# Fitting an antibody to a helical patch on a Leptospira ankyrin repeat protein

A protein surface that mixes exposed hydrocarbon with charged and polar groups poses a double problem: a binder must displace water from the former without leaving the latter buried and unpaired. The target here, an ankyrin repeat protein from Leptospira (possibly one domain of it), presents such a site, with aromatic and aliphatic side chains on helices and charges in the adjoining loops.

Target sequence: MGRHISDFSIYFASDRNMILTVLRSPKILEKLLQAGLDPNRIYGFKKNLLVNGRWIDGIEEDTFLILCLEDSNEASINSLQLLLKYGAKTDLAVKRYSLGKESLYSPHTALENPYYDFSRKRKIFTEWMKRRP

The binder is an antibody Fv with heavy (HC) and light (LC) chains.

Starting design: VH: DVQLQESGPSLVKPSQTLSLTCSVTGDPDIILFLSWIRKFPGNRLEYMGYVFIFGFSGYNPSLKSRISITRDTSKNQYYLDLNSVTTEDTATYYCANESGEYWGQGTLVTVSA VL: DIVLTQSPATLSVTPGNSVSLSCRASQSVSNNLHWYQQKSHESPRLLIKYATTLLSGIPSRFSGSGSGTDFTLSINSVETEDFGMYFCQQTRAYPNTFGGGTKLEIK

Co-folded model of the target and the binder:
């Protein structure tokens, strides 16, 4: 039984909006996942940060799952289920910046944010967590 | 199943724009990334670039100032434009899907005065 | 760019014998290495994807091995329809690149 993993990461690494567009199109996301897109690939994107009154260059990290959880567009709700079905890790943390300081940011961190009304995505994620062996 | 076919002029003069069309028949949803590849005399293959199903494009840096790859979803067609050609652009041009499982038959373009 | 070096440039073989074609990458491409056959006046035909996975419809006499920087395409008991050009391609780093090819010809 042969298995392979397609590495589409080189196409998504330059533009976060390409990932967001795919997340809002569950049929296309499913085709990418079926073709071997790794749902756990970490992507680094350039970001200008204001630290102590100075602009510096930094790298913020994202995954498909974290971007999906943060996306307020209703079209991405089915993509959450697809990512989980294809093995997206629910505890994979990435580097983000808050108030100019680097911190670890995870799917759980995203769901705990009190400023988002993600009741449907929170319900889906929580029910998935209950079903894990 | 899907079929790809390249079309366009077989002769282009130096300094002009080379314009080719890749026409897709069958199930176009199989094409996530449409790529253009060319084969020079002497059997050297060069990846030129792609267009993603949602219109994002990426190009070989060696061609970035001269190349455009676009799509028209209403016609299931993809386009290659290569500006300011020289005789060194003489090649057989292919379109292919992302996995390399589907290729057009190729079209020879000669750049000559 | 990742350079793929194929060797030998030409390989002469009597039908029935087995051959191995080499592709070396200038840096690791993991398993993102694919093999194509191209006969005269035809488009490339994908034989092997991801170093080792034989496409449906390709004869079992073809096989691929290797990872990282060193890859091999093997043809067990070459048949007359196997003569032509063979190219490797990497898809690990942008832009995708191809090797210079190996011509398989009758001895």
């Amino acid at each position: 039984m042969g298995r392979h993993i397609s590495d589409f990461s080189i196409y998504f690494a330059s533009d976060r909006n390409m990932i967001l567009t795919v997340l809002r199109s569950p049929k296309i996301l499913e085709k990418l996942l079926q073709a071997g897109l790794d749902p756990n690939r970490i992507y680094g994107f350039k970001k200008n940060l204001l630290v102590n009154g100075r602009w510096i260059d930094g790298i913020e990290e994202d995954t498909f799952l974290i971007l999906c959880l943060e996306d307020s567009n209703e079209a991405s709700i089915n993509s959450l289920q697809l990512l989980l079905k294809y093995g997206a890790k629910t505890d994979l943390a990435v580097k983000r910046y808050s108030l100019g300081k680097e911190s670890l940011y995870s799917p759980h961190t995203a769901l705990e944010n009190p400023y988002y009304d993600f009741s449907r995505k929170r319900k889906i994620f929580t029910e998935w967590m209950k079903r894990r062996p | 199943d899907v079929q790809l076919q390249e079309s366009g002029p077989s002769l282009v003069k130096p300094s002009q724009t080379l314009s080719l069309t890749c026409s897709v028949t069958g199930d176009p949803d199989i094409i996530l990334f449409l790529s253009w590849i060319r084969k020079f005399p002497g059997n050297r293959l060069e990846y030129m670039g792609y267009v993603f199903i949602f219109g994002f494009s990426g190009y070989n840096p060696s061609l970035k100032s001269r190349i455009s790859i676009t799509r028209d979803t209403s016609k299931n067609q993809y386009y290659l434009d290569l500006n300011s050609v020289t005789t060194e652009d003489t090649a057989t041009y292919y379109c292919a899907n992302e996995s390399g499982e589907y290729w057009g038959q190729g079209t020879l373009v000669t750049v000559s005065a | 760019d990742i350079v793929l070096t194929q060797s030998p440039a030409t390989l002469s073989v009597t039908p029935g014998n087995s051959v191995s074609l080499s592709c070396r990458a200038s840096q690791s491409v993991s398993n993102n290495l694919h093999w194509y056959q191209q006969k005269s006046h035809e488009s490339p035909r994908l034989l092997i994807k991801y170093a080792t996975t034989l496409l449906s419809g390709i004869p079992s006499r073809f096989s691929g091995s290797g990872s990282g920087t060193d890859f091999t395409l093997s043809i067990n008991s070459v048949e007359t329809e196997d003569f032509g050009m063979y190219f490797c391609q990497q898809t690990r780093a942008y832009p995708n690149t191809f090797g210079g090819g190996t011509k398989l010809e009758i001895k």

All structures and binding effects described here are computed predictions, with no experimental measurement behind them. Numbering runs sequentially along each chain rather than by an antibody convention.

At the start, HC loops CDR-H1 and CDR-H2 lie against the target's helices, while the LC reaches target His4 and Ile10. Each mutant is built on, and compared with, the baseline, meaning the best design so far.

## 1. HC 56 and LC 32

The takeaway for HC p.Phe56Leu / LC p.Asn32Leu is that predicted binding deteriorates sharply. In the baseline, HC Phe56 rests against target Asp15, Asn17, Met18 and Thr21, and LC Asn32 grazes target Asp7. The mutant cannot be placed reliably on the target. Losing a flat ring and setting hydrocarbon beside a carboxylate are both plausible costs, but they cannot be separated. Neither mutation is kept.

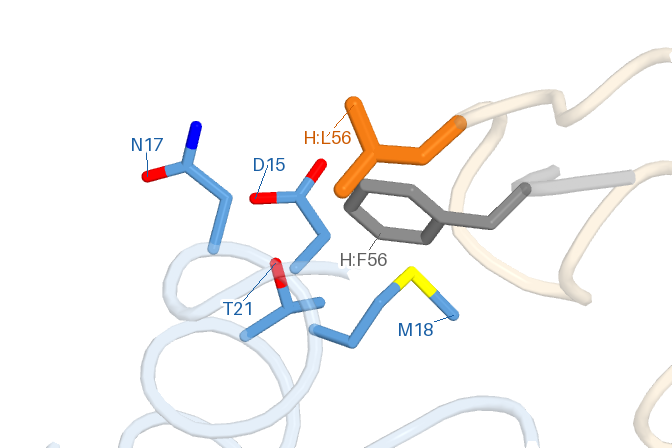
HC p.Phe56Leu, with the old side chain gray, the new one orange, and target Asp15, Asn17, Met18 and Thr21 blue. Throughout, dashed lines are the polar contacts of just the one model drawn; only those that persist from model to model count as bonds in the text.

## 2. HC 50

The binder carrying HC p.Tyr50Ser falls far short of the baseline in predicted binding and is set aside. HC Tyr50, in CDR-H2, lies against target Tyr11; with serine, no convincing complex emerges. Serine retains a hydroxyl but has neither the ring nor the reach, which suggests that this position needs a broad packing surface.

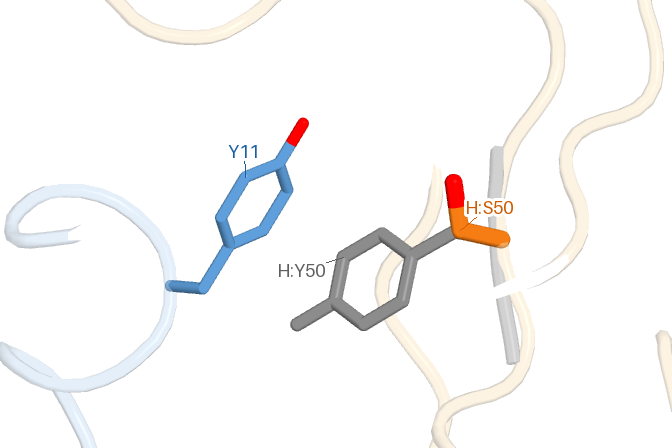
HC p.Tyr50Ser near target Tyr11, with the mutant overlaid on the baseline pose.

## 3. HC 32

On evaluation, HC p.Leu32Pro is predicted to bind much more weakly than the baseline. HC Leu32, in CDR-H1, nestles among target Ile28, Lys31 and Leu32, whereas the mutant has no dependable binding mode. Proline is shorter and restricts the backbone, so it may both withdraw packing and distort the loop. Leucine stays.

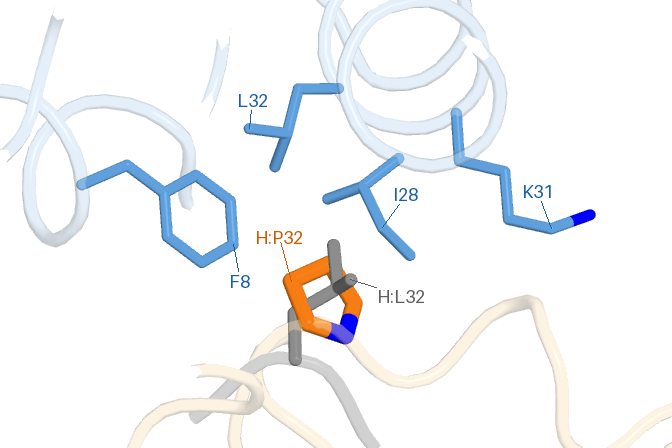
HC p.Leu32Pro with target Phe8, Ile28, Lys31 and Leu32.

## 4. HC 57 and LC 32

The HC p.Ser57Thr / LC p.Asn32Tyr mutant brings no clear gain or loss in predicted binding. Neither side chain at HC 57 engages the target steadily. LC Tyr32, in CDR-L1, sits against target Asp7, which asparagine only brushes. However, the binder shifts, parting HC Leu32 from target Ile28 and LC Tyr50 from target His4. These changes may offset one another, and the baseline stands.

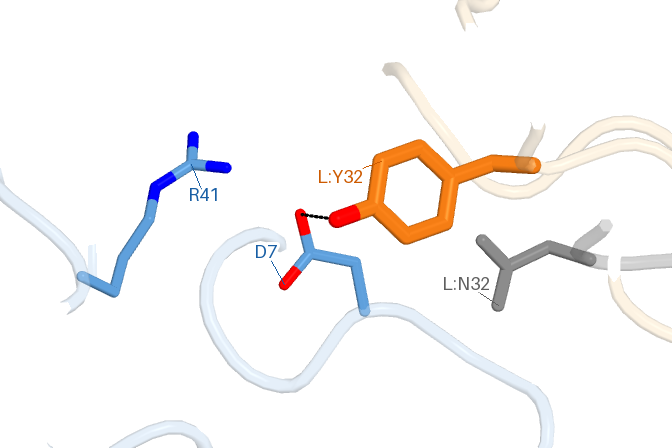
LC p.Asn32Tyr with target Asp7 and Arg41.

## 5. HC 52 and LC 53

Within the binding loops, HC p.Phe52Leu / LC p.Thr53Ile strongly disfavors predicted binding. HC Phe52, in CDR-H2, meets a hydrophobic cluster of target Phe12, Met18 and Val22, while LC Thr53, in CDR-L2, hardly reaches target His4. The mutant's placement is uncertain. The lost ring is the likelier cause, although this pair alone cannot establish that. Both mutations are discarded.

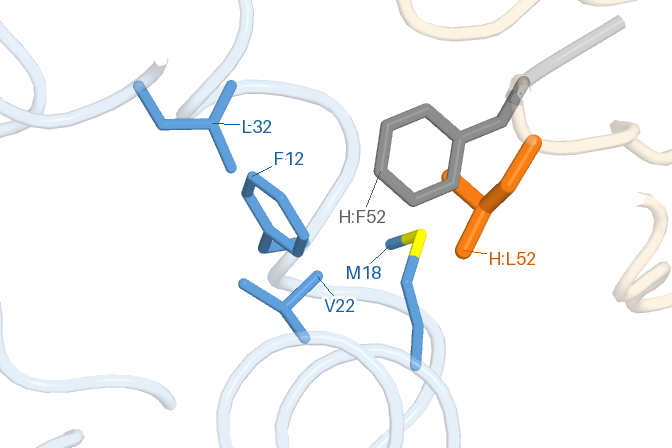
HC p.Phe52Leu with target Phe12, Met18, Val22 and Leu32.

## 6. HC 50 and LC 50

In the case of HC p.Tyr50Trp / LC p.Tyr50Ser, predicted binding improves. HC Trp50 keeps tyrosine's contact with target Tyr11 and extends to target Met18. In CDR-L2, LC Ser50 gives up the contact with target His4.

An indole offers a wide, polarizable face that suits both an aromatic neighbor and methionine sulfur. That reading fits the poor result with serine at HC 50, though neither of the present mutations is tested alone. Both enter the baseline.

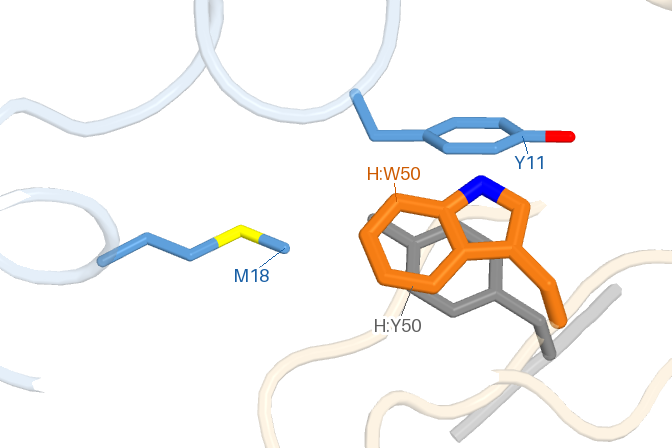
HC p.Tyr50Trp with target Tyr11 and Met18.

## 7. HC 52

For HC p.Phe52Leu alone, the takeaway is a steep fall in predicted binding. Phenylalanine's fit against target Phe12, Met18 and Val22 gives way to a poorly defined complex. This mutation is therefore damaging without its LC partner from mutant 5, and it is rejected. Hydrophobicity seems insufficient here: the cluster probably needs the ring's size and shape.

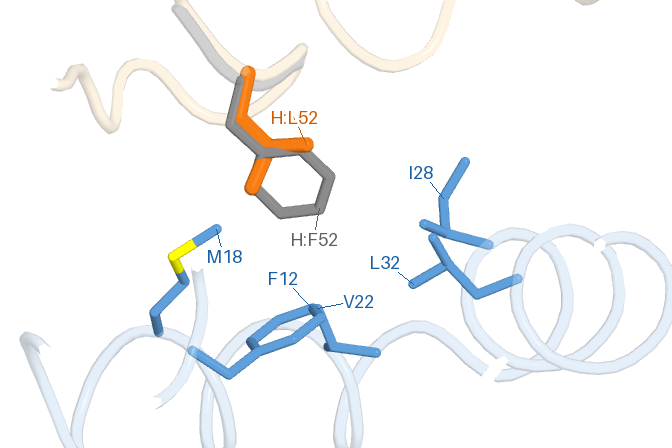
HC p.Phe52Leu overlaid on the baseline pose, with target Phe12, Met18, Val22, Ile28 and Leu32.

## 8. HC 29

The binder carrying HC p.Asp29Glu roughly matches the baseline in predicted binding. In the current baseline, HC Asp29 of CDR-H1 only skims target Lys31, whereas the longer glutamate forms a salt bridge with it. The attraction may be spent on shedding water and ordering two flexible side chains. Aspartate is retained.

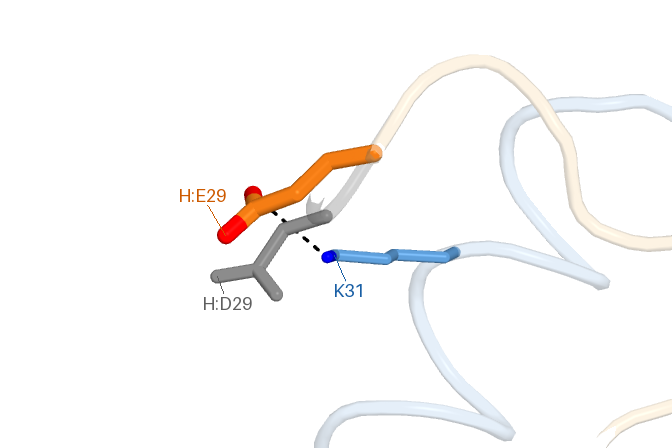
HC p.Asp29Glu with target Lys31.

## 9. HC 53

When evaluated, HC p.Ile53Tyr is predicted to bind more strongly than the baseline, and it is carried forward. Both side chains lean on target Ile28 from CDR-H2. Elsewhere, LC Arg92 comes close to target Arg41, a like-charge pairing that would ordinarily be unfavorable. The ring may cover the target isoleucine better, but the contacts alone do not explain the gain.

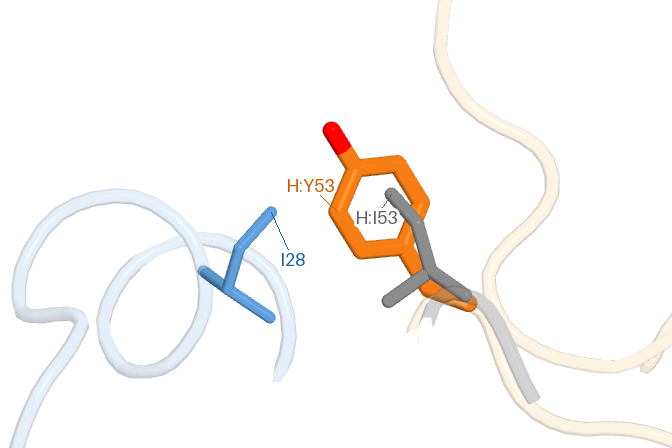
HC p.Ile53Tyr with target Ile28.

## 10. HC 56

The HC p.Phe56Tyr mutant shows neither a clear gain nor a clear loss in modelled binding, and is not adopted. The CDR-H2 ring still covers target Asn17, Met18 and Thr21 but leaves target Asp15. Tyrosine adds hydrogen bonds to the target's Asn17 backbone and to its Thr21. These probably replace bonds to water, leaving little net benefit.

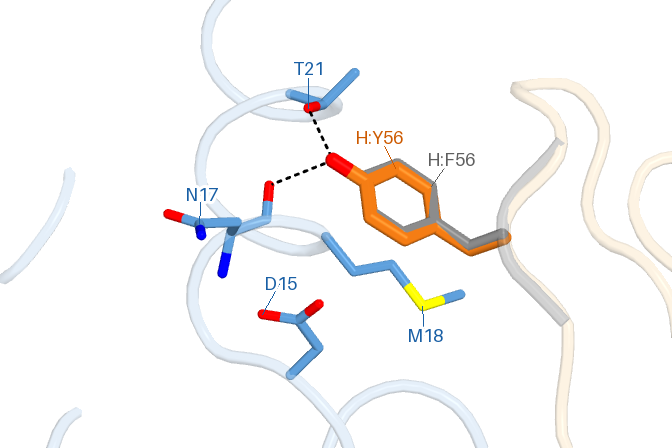
HC p.Phe56Tyr with target Asp15, Asn17, Met18 and Thr21.

## 11. HC 54

Within CDR-H2, HC p.Phe54Asn heavily disfavors predicted binding. HC Phe54 spreads over target Thr21, Val22, Ser25 and Ile28, while the mutant finds no well-supported position. A small amide is presumably a poor cover for this largely nonpolar surface, and is costly to remove from water. Phenylalanine remains.

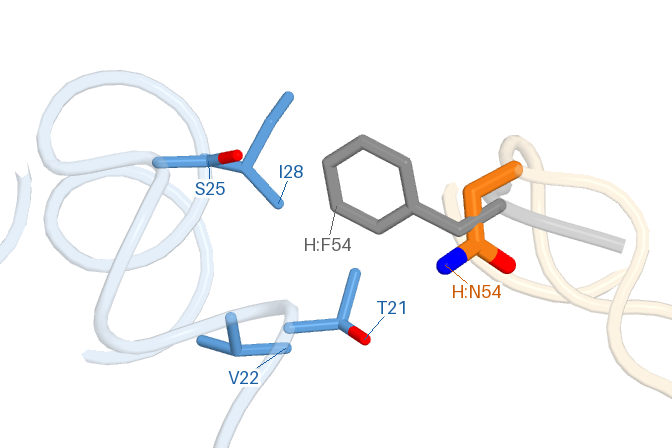
HC p.Phe54Asn overlaid on the baseline pose, with target Thr21, Val22, Ser25 and Ile28.

## 12. HC 53 and LC 91

As for HC p.Tyr53Phe / LC p.Thr91Ile, predicted binding suffers severely. In the baseline, HC Tyr53 contacts target Ile28, and LC Thr91, in CDR-L3, lightly touches target Asp7 and Ile10. Each mutation removes a hydroxyl, and isoleucine also adds nonpolar bulk near the target aspartate. With no trustworthy mutant structure and neither mutation tested singly, the cause is unresolved. The pair is dropped.

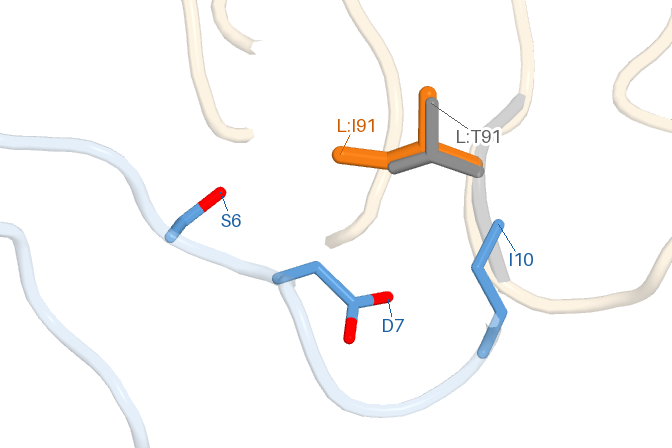
LC p.Thr91Ile overlaid on the baseline pose, with target Ser6, Asp7 and Ile10.

## 13. HC 54

The takeaway for HC p.Phe54Lys is that predicted binding deteriorates. Lysine keeps the ring's contact with target Thr21 but loses target Val22, Ser25 and Ile28, and HC Phe56 leaves target Asp15. Meanwhile HC Asp29 forms a salt bridge with target Lys31, and HC Tyr53 meets target Thr21 and hydrogen-bonds to target Ser25. These additions apparently cannot repay the lost packing, so the baseline is unchanged.

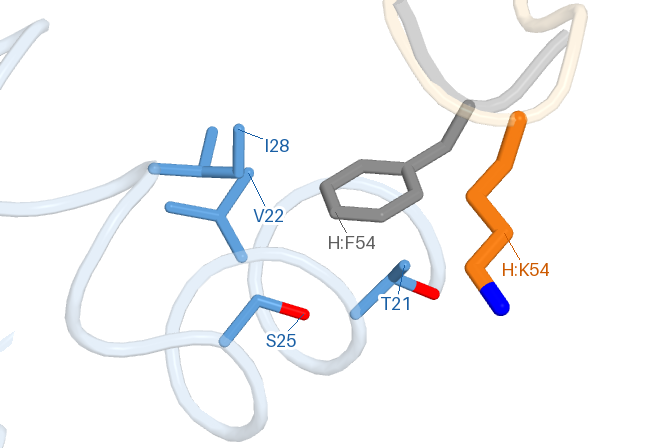
HC p.Phe54Lys with target Thr21, Val22, Ser25 and Ile28.

## 14. HC 33 and HC 102

The binder carrying HC p.Phe33Trp / HC p.Tyr102Thr greatly underperforms the baseline in predicted binding. HC Phe33, in CDR-H1, sits among target Phe8, Tyr11, Phe12 and Met18. The mutant docks differently, with tryptophan against target Arg3 and Phe8. The indole may be too large for the original niche. HC 102, in CDR-H3, has no stable target contact in either form, but an indirect effect on loop shape remains possible. Neither mutation is retained.

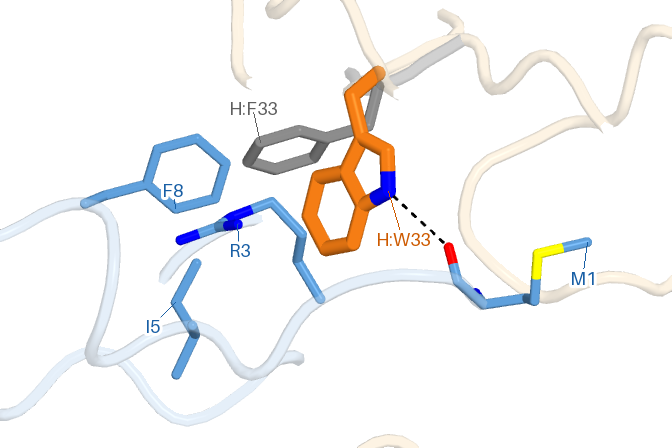
HC p.Phe33Trp with target Met1, Arg3, Ile5 and Phe8, the baseline binder overlaid on the new pose.

## 15. HC 52 and HC 53

Evaluated together, HC p.Phe52Thr / HC p.Tyr53Gly give far weaker predicted binding and are rejected. In this baseline, HC Phe52 contacts target Phe12, Met18, Val22 and Leu32, and HC Tyr53 covers target Ile28. Without these adjacent rings, no credible bound arrangement appears. Lost packing is a likely cause, consistent with leucine at HC 52, and glycine may also loosen the loop.

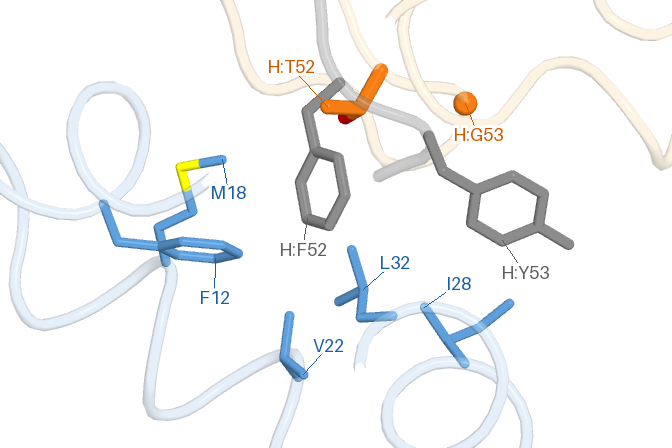
HC p.Phe52Thr / HC p.Tyr53Gly overlaid on the baseline pose, with target Phe12, Met18, Val22, Ile28 and Leu32.

## 16. HC 54

The HC p.Phe54Gly mutant is one to drop, with weaker predicted binding. Glycine holds none of the ring's contacts with target Thr21, Val22, Ser25 and Ile28. The binder shifts, separating HC Phe56 from target Asp15 and HC Glu98 from target Phe8. Every replacement tried at HC 54 points to the value of the ring. Asparagine may fare worst because it also holds a polar group close to the nonpolar surface.

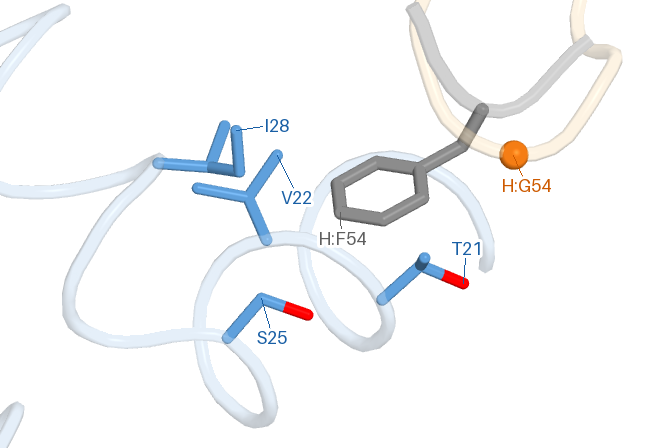
HC p.Phe54Gly with target Thr21, Val22, Ser25 and Ile28.

## The resulting design and what the target asks of a binder

The best design overall is mutant 9, which carries HC p.Tyr50Trp / HC p.Ile53Tyr / LC p.Tyr50Ser. It is predicted to bind better than the starting design, and its interface is modelled with moderate confidence.

Final design: VH: DVQLQESGPSLVKPSQTLSLTCSVTGDPDIILFLSWIRKFPGNRLEYMGWVFYFGFSGYNPSLKSRISITRDTSKNQYYLDLNSVTTEDTATYYCANESGEYWGQGTLVTVSA VL: DIVLTQSPATLSVTPGNSVSLSCRASQSVSNNLHWYQQKSHESPRLLIKSATTLLSGIPSRFSGSGSGTDFTLSINSVETEDFGMYFCQQTRAYPNTFGGGTKLEIK

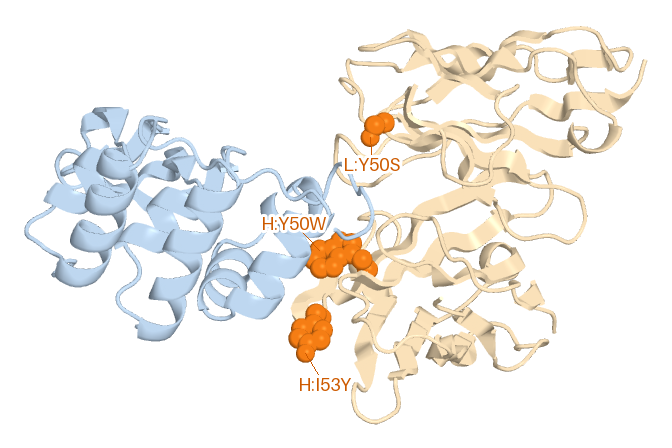
The final complex, with the target pale blue, the binder pale orange, and side chains that differ from the start as orange spheres.

The predictions favor an aromatic HC surface laid over the target's helices. HC Phe33 and HC Phe52 engage the cluster around target Phe12 and Met18, while HC Phe54 covers the stretch from target Thr21 to Ile28. Tyrosine is preferred to isoleucine at HC 53, and HC 56 accepts phenylalanine or tyrosine. HC 50 calls for a large ring against target Tyr11, with tryptophan favored in combination with LC Ser50. Leucine suits HC 32, beside target Lys31 and Leu32.

The predictions argue against replacing the rings at HC 50, 52 or 54 with small or nonaromatic side chains, and against proline at HC 32. Extra bulk at HC 33 and aliphatic LC residues near target Asp7 also warrant caution, although that evidence comes only from paired mutations. The LC contact with target His4 appears expendable, and added hydrogen bonds or salt bridges bring no clear benefit by themselves. For predicted binding at this site, close-fitting aromatic coverage comes first.